# Refining a minibinder against a Wolbachia acetyltransferase

The exposed edge of a β-sheet poses two chemical problems at once. Its backbone groups need hydrogen-bond partners to replace water, and the side chains around it need neighbors of suitable shape and polarity. The target here, an acetyltransferase from an unclassified Wolbachia (possibly a single domain of it), presents such an edge.

Target sequence: MNKNITFKALKEEHFLLLLKWLETPHVKLWWDADINWTPELIEKKYSNYVKGFKRLKLETQIIEKPMHAFIINCDGVDIGYIQYYNKHDFPPVLL

The 84-residue starting binder: MLKAREIDPSKPKEVIKYLKELAKKYGITKVSIFAKVFNDLVLQIAEKALELFAEEKKKGERLNVMSSEFDEDDYFFLELESDD

Folding the sequences together gives this model.
Amino acid sequence: MNKNITFKALKEEHFLLLLKWLETPHVKLWWDADINWTPELIEKKYSNYVKGFKRLKLETQIIEKPMHAFIINCDGVDIGYIQYYNKHDFPPVLL
Amino acid sequence: MLKAREIDPSKPKEVIKYLKELAKKYGITKVSIFAKVFNDLVLQIAEKALELFAEEKKKGERLNVMSSEFDEDDYFFLELESDD
Repeated sequence: MNKNITFKALKEEHFLLLLKWLETPHVKLWWDADINWTPELIEKKYSNYVKGFKRLKLETQIIEKPMHAFIINCDGVDIGYIQYYNKHDFPPVLL
Repeated sequence: MLKAREIDPSKPKEVIKYLKELAKKYGITKVSIFAKVFNDLVLQIAEKALELFAEEKKKGERLNVMSSEFDEDDYFFLELESDD
């Protein structure tokens, strides 16, 4: 059985759905478990992802590294989230 | 089309083995997957994610998937990495 699965660029219209997913207990265990998400926190973090980067705040400067974020659509229904990035842009001590 | 796929998507060991073999063909060195229920949807999303990563990957890349919309038990996570 084949489904029509596509990856759509993340846009601001997806933020409420992303919030719903990230508040789901089984997702929260695997994905940013230490964050109590709010609509404001989603926008703060993921608006940069819409623009194609993740912002890192260092002691005296802010840097931006590429981030590629997508929504998974299956037969016209948004069902998930996918991202890719360079793992060396985000060393563990800075994450 | 269904007959072209020789694995049972409900059997985790068969799915994991297939995805790792496919990943090896694309030069993807790490595949980690967790799914509460393995089914055809999980397999199709994982295949598409491997294709995206193979087309877009550069050295040192990591890809993460989260899917959790259809119901409370139908979720999975996937992580792919390329070599440095």

All structures and binding effects here are model predictions, so experiments might show something different.

Initially, the binder's second strand pairs with the target strand running from G80 to N86, while its second helix lies against target I5 and F7. Each variant is made from the running best, and its substitutions carry forward only if it takes that place. Target residues are always labelled as such, and all others belong to the binder.

Variant 1. L63->S replaces a second-strand leucine that rests against target I82 and Y84. Predicted binding with L63->S worsens sharply. No reliable bound arrangement emerges, so there are no new contacts to inspect. Serine is probably too small and polar to cover these two hydrophobic side chains.

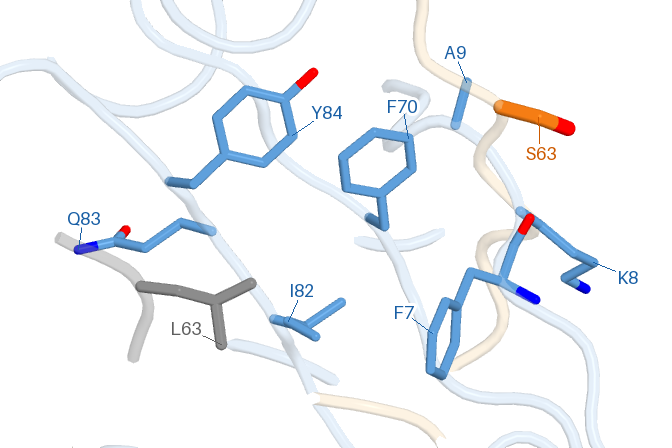
Binder L63->S laid onto the earlier pose near target I82 and Y84, with the old side chain gray, the new one orange and target residues blue. Each close-up shows one of several predicted models, with close polar atoms joined by dashes; only those that persist from model to model count as bonds in the text.

Variant 2. R62->Y, L63->Y and E81->Y introduce three tyrosines. R62 pairs its backbone with target Y85, L63 covers target I82 and Y84, and third-strand E81 forms a salt bridge with target K87. Together, the substitutions are predicted to weaken binding greatly. The binder shifts, Y62 and Y63 only graze the target, and the salt bridge and several backbone hydrogen bonds disappear. Disrupted strand pairing is a likely cause, though no single tyrosine can be blamed.

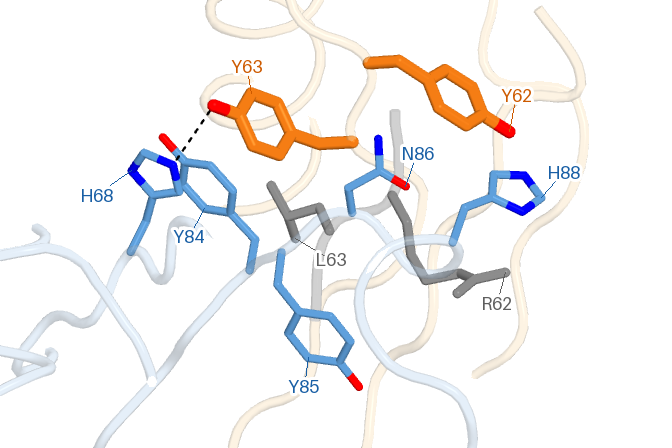
Binder R62->Y and L63->Y near target Y84, Y85 and N86, with the old binder laid onto the new pose.

Variant 3. D40->E lengthens an acidic side chain in the second helix that just brushes target M1. The sequence containing D40->E is expected to bind about as tightly as before, and is not kept. E40 brushes target N2 instead, suggesting that neither acid contributes much here.

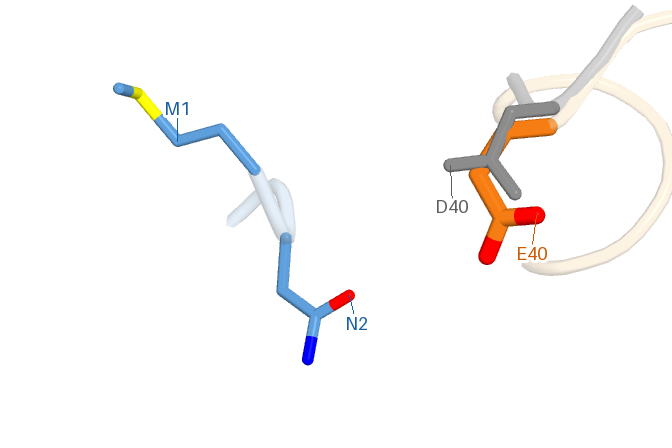
Binder D40->E beside target M1 and N2.

Variant 4. L63->K, M66->Y and E81->V alter the leucine on target I82 and Y84, a second-strand methionine nestled among target W21, L22, V27, W31 and Y81, and the partner of target K87. In their presence, modelled binding appears greatly diminished. The binder cannot be placed with confidence. Disturbing two hydrophobic contacts and a salt bridge together may remove too much support.

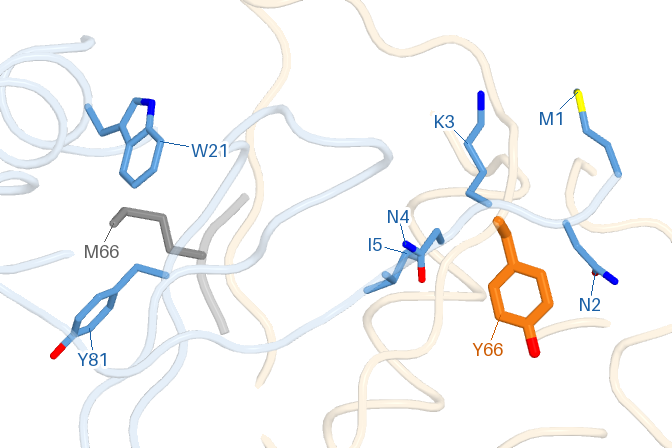
Binder M66->Y laid onto the earlier pose, with target W21 and Y81.

Variant 5. R62->F changes only the arginine that pairs with target Y85 and lies along target Y85 and K87. Against the running best, the computed outcome is strongly negative for binding. The binder moves, leaving F62 in marginal contact with target Y84. Phenylalanine can form the same backbone bonds, so arginine's flexible, charged side chain probably helps hold the strand in place.

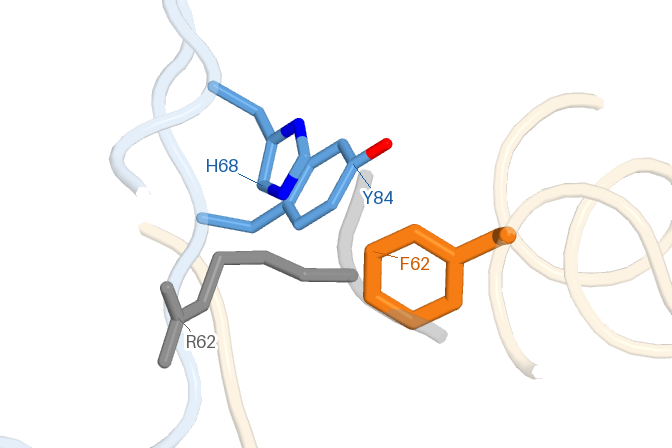
Binder R62->F near target H68 and Y84, with the old binder laid onto the new pose.

Variant 6. M66->K swaps the methionine in the pocket around target W21, W31 and Y81 for a charged side chain of similar length. Compared with the running best, it produces much looser predicted binding. The binder shifts, K66 ends up outside the pocket, and backbone bonds to target Y85 and K87 are lost. The likely reason is the cost of burying a charge among nonpolar groups.

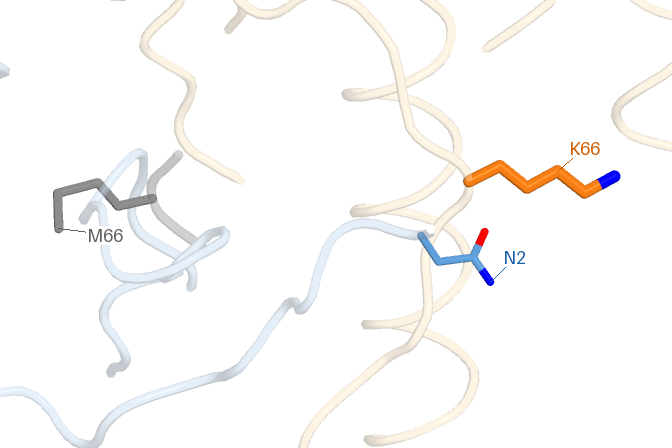
Binder M66->K near target N2, with the old binder laid onto the new pose.

Variant 7. S67->V replaces a serine at the end of the second strand that hydrogen-bonds to the backbone of target I79. Predicted binding with S67->V improves, and this becomes the running best. V67 now lies against target I79, and neighboring S68 gains contact with target W21. Valine is nonpolar and favors strand conformations, which plausibly outweighs the lost hydrogen bond.

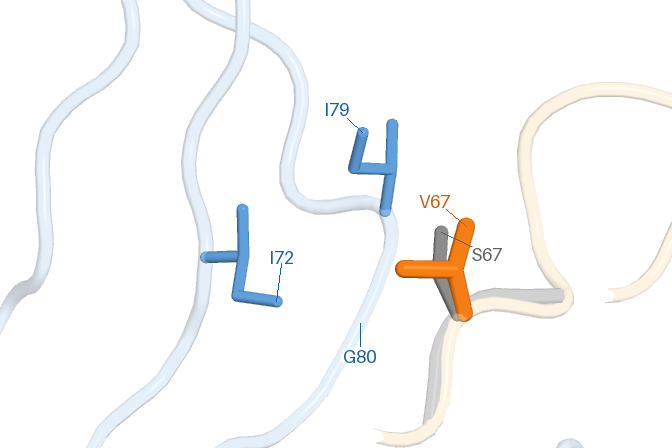
Binder S67->V with target I72, I79 and G80.

Variant 8. L63->S recurs, now alongside V67, in a design where the leucine leans mainly on target Y84. The substitution is predicted to weaken binding severely. Again no dependable complex forms, suggesting that V67 cannot compensate for the missing leucine.

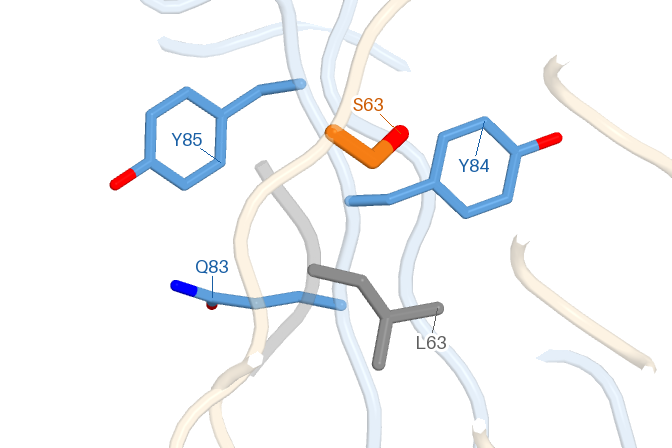
Binder L63->S laid onto the earlier pose, with target Q83, Y84 and Y85.

Variant 9. K48->L and A49->V change the second helix, and S82->Y the third strand. K48 lies across target I5 and F7, A49 skims target F7 and I82, and S82 skims target K87. This sequence is expected to bind far more loosely. L48 keeps the lysine's partners and V49 makes fuller contact, while E56 and E61 lose contact with target Y84 and Y85, respectively. These modest changes do not readily explain so large a drop.

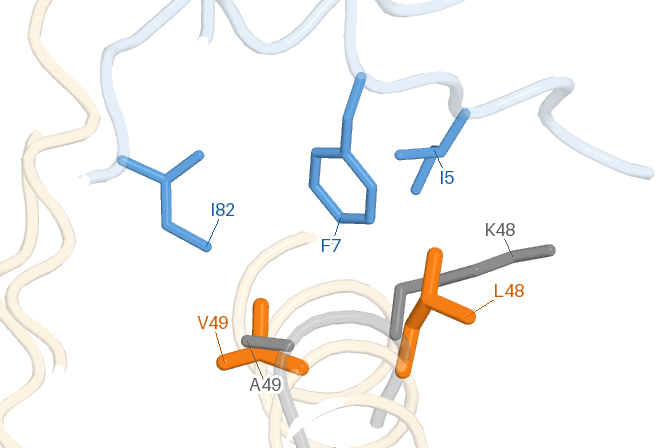
Binder K48->L and A49->V with target I5, F7 and I82.

Variant 10. K48->R, E56->D and F77->K replace the lysine on target I5 and F7, a loop glutamate on target Y84, and a third-strand phenylalanine on target V27 and W30. With them, modelled binding appears much diminished. R48 and D56 gain hydrogen bonds to target I5 and Y84, but K77 finds no lasting partner. Losing the aromatic contact may outweigh those gains, although this variant does not isolate it.

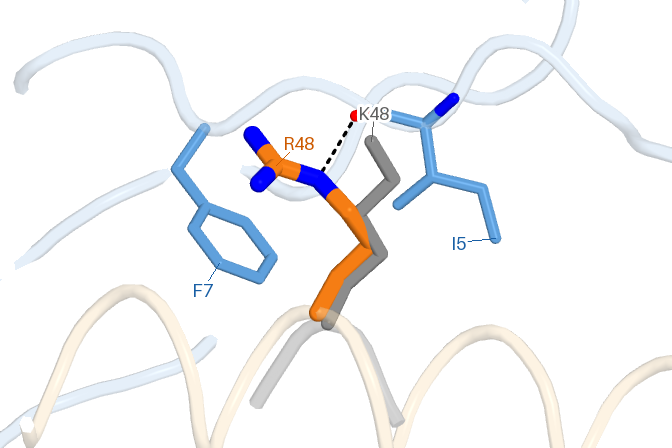
Binder K48->R with target I5 and F7.

Variant 11. E61->K, M66->K and V67->A all fall in the second strand, where E61 meets target Y85 and N86, M66 fills the aromatic pocket, and V67 meets target I79. The computed outcome is strongly negative for binding. All three new residues make only glancing contacts. M66->K was damaging alone and could account for much of this, though the others may contribute.

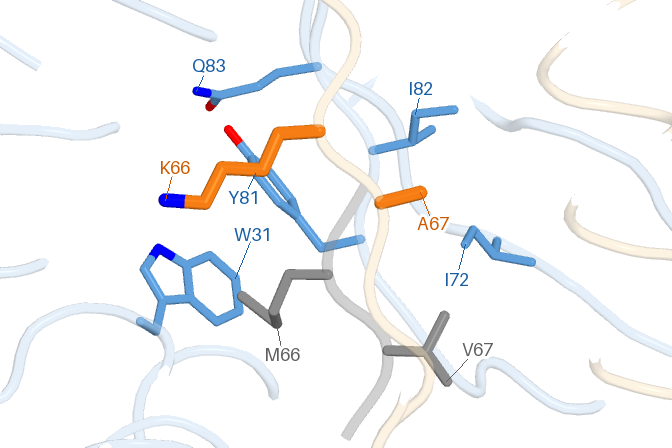
Binder M66->K and V67->A near target W31, I72 and Y81, with the old binder laid onto the new pose.

Variant 12. D40->E, E61->Q and E81->Y change the acids near target M1, against target Y85 and N86, and paired with target K87, respectively. Compared with the running best, they produce looser predicted binding. Q61 scarcely reaches target N86, and E40 and Y81 have no stable partners. Since D40->E alone made little difference earlier, the lost contacts at 61 and 81 are the likelier causes.

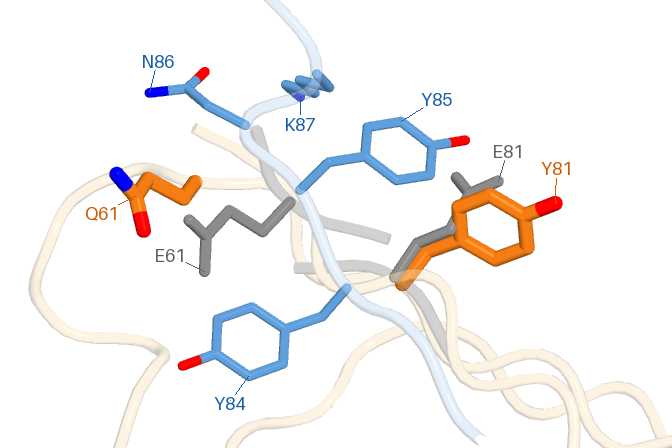
Binder E61->Q and E81->Y with target Y85, N86 and K87.

Variant 13. F34->V, R62->D and E69->R replace a first-strand phenylalanine on target W30, the arginine on target Y85 and K87, and a loop glutamate whose backbone pairs with target I79. Predicted binding with these substitutions worsens. V34 still reaches target W30, but D62 retains only target K87, and R69 loses the backbone pairing. Loosening at both ends of the strand may be responsible.

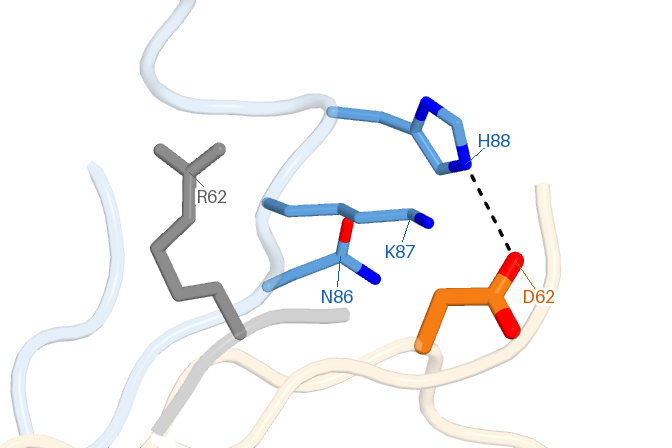
Binder R62->D near target N86, K87 and H88, with the old binder laid onto the new pose.

Variant 14. G60->M, M66->F and E81->W enlarge a loop glycine that pairs with the backbone of target K87, the pocket methionine, and the salt-bridging glutamate. The combination is predicted to weaken binding. M60 lies against target H68 and Y84 without the backbone bond, F66 keeps only target Y81 from the pocket, and W81 grazes target K87. Hydrophobic bulk seems a poor replacement for fit, though the three effects cannot be separated.

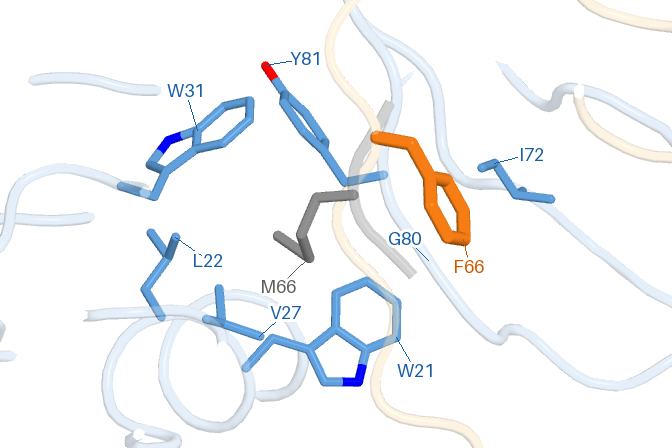
Binder M66->F with target W21, V27, W31 and Y81.

Variant 15. A23->G in the first helix, F53->L in the second and F70->Q in a loop change residues with no persistent target contact. In their presence, modelled binding appears enhanced, and all three join V67 in the running best. Only Q70 reaches the target, lightly, at target I79. Meanwhile L52 gains target F70 and Y84, and E61 hydrogen-bonds to the backbone of target N86. The second helix may settle better, but the contacts single out no substitution.

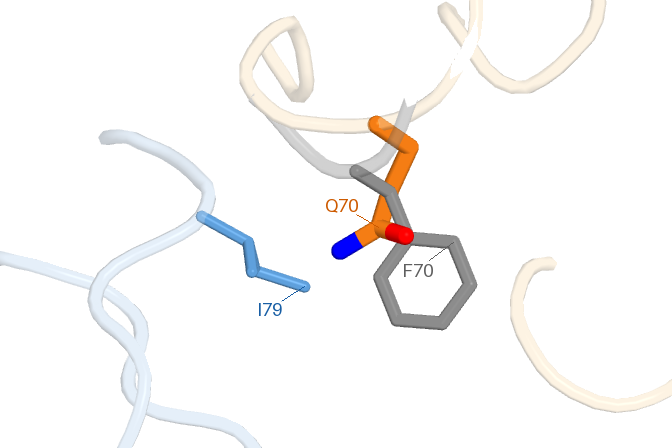
Binder F70->Q beside target I79.

Variant 16. E69->F puts an aromatic ring in place of the loop glutamate resting on target I79. The sequence containing E69->F is expected to bind with roughly unchanged tightness, so E69 stays. F69 makes no consistent contact, which suggests that the glutamate's side-chain contact is dispensable.

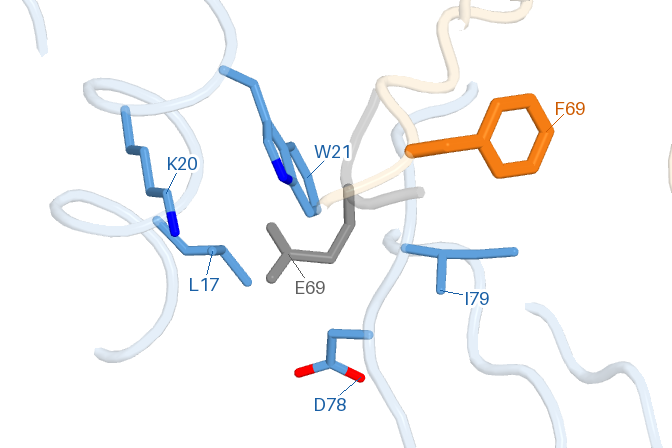
Binder E69->F with target W21, D78 and I79.

Variant 17. L63->S is applied to the updated running best, where the leucine covers target I82 and Y84. The computed outcome is strongly negative for binding. The binder adopts a different pose, with S63 out of steady contact. The same result in three backgrounds argues that this leucine anchors the strand.

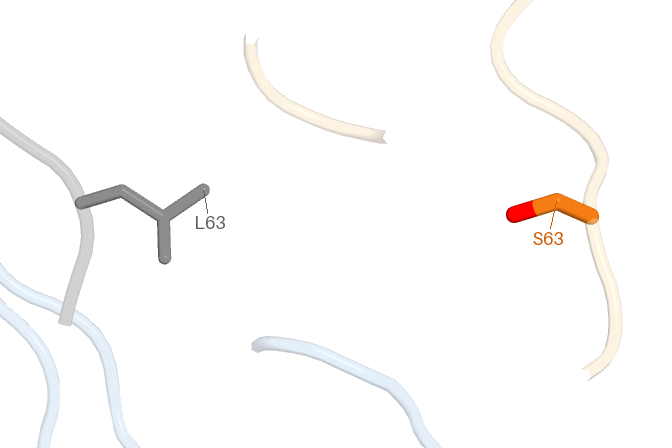
Binder L63->S, with the old binder laid onto the new pose.

Variant 18. E61->F, V65->K and V67->S alter the second strand, where E61 bonds to the backbone of target N86, V65 sits on target I82, and V67 now only skims target I72, I79 and G80. Compared with the running best, they produce far looser predicted binding. The binder shifts, none of the new residues holds a contact, and L63 leaves target I82. Making the strand's nonpolar face polar is a plausible cause, though E61->F may also matter.

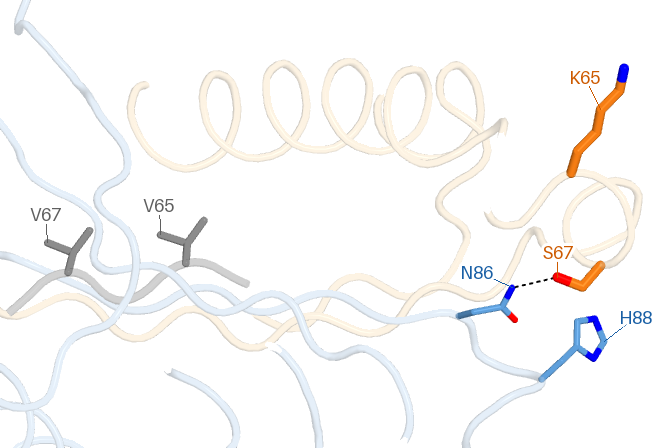
Binder V65->K and V67->S with target N86 and H88, the old binder laid onto the new pose.

The best design overall is variant 15, which carries A23->G, F53->L, S67->V and F70->Q. Its interface is modelled with confidence, and its predicted binding is far better than that of the starting design.

Final sequence: MLKAREIDPSKPKEVIKYLKELGKKYGITKVSIFAKVFNDLVLQIAEKALELLAEEKKKGERLNVMVSEQDEDDYFFLELESDD

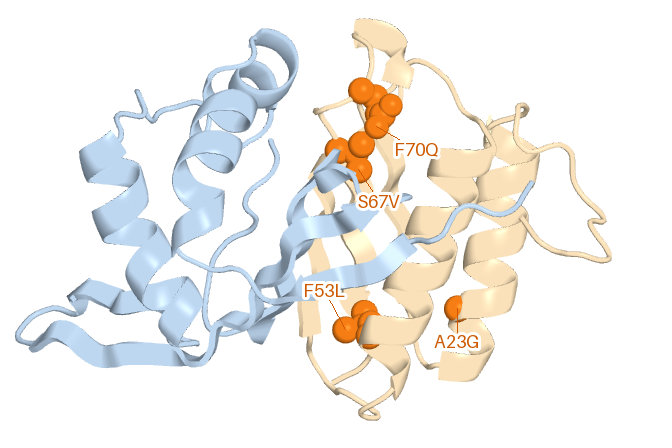
The final complex, with the target pale blue, the binder pale orange and side chains that differ from the start as orange spheres.

For this target, the predictions favor a binder that extends the sheet, pairing its backbone at positions 60 to 68 with target K87, Y85, Q83, Y81 and I79. Single substitutions give the clearest side-chain preferences: arginine at 62 along target Y85 and K87, leucine at 63 over target I82 and Y84, a flexible, nonpolar methionine at 66 in the aromatic pocket, and valine rather than serine at 67.

Combined substitutions suggest, less firmly, keeping glycine at 60, a nonpolar residue at 65, an aromatic ring at 77 against target V27 and W30, and an acid near target K87. Positions 40 and 69 tolerate the single substitutions tried, and changes outside the direct contacts can improve predicted binding. The predictions disfavor a charge in the pocket at 66, a small polar residue at 63 and an aromatic ring at 62, and they give no support to adding hydrophobic bulk at the expense of strand pairing.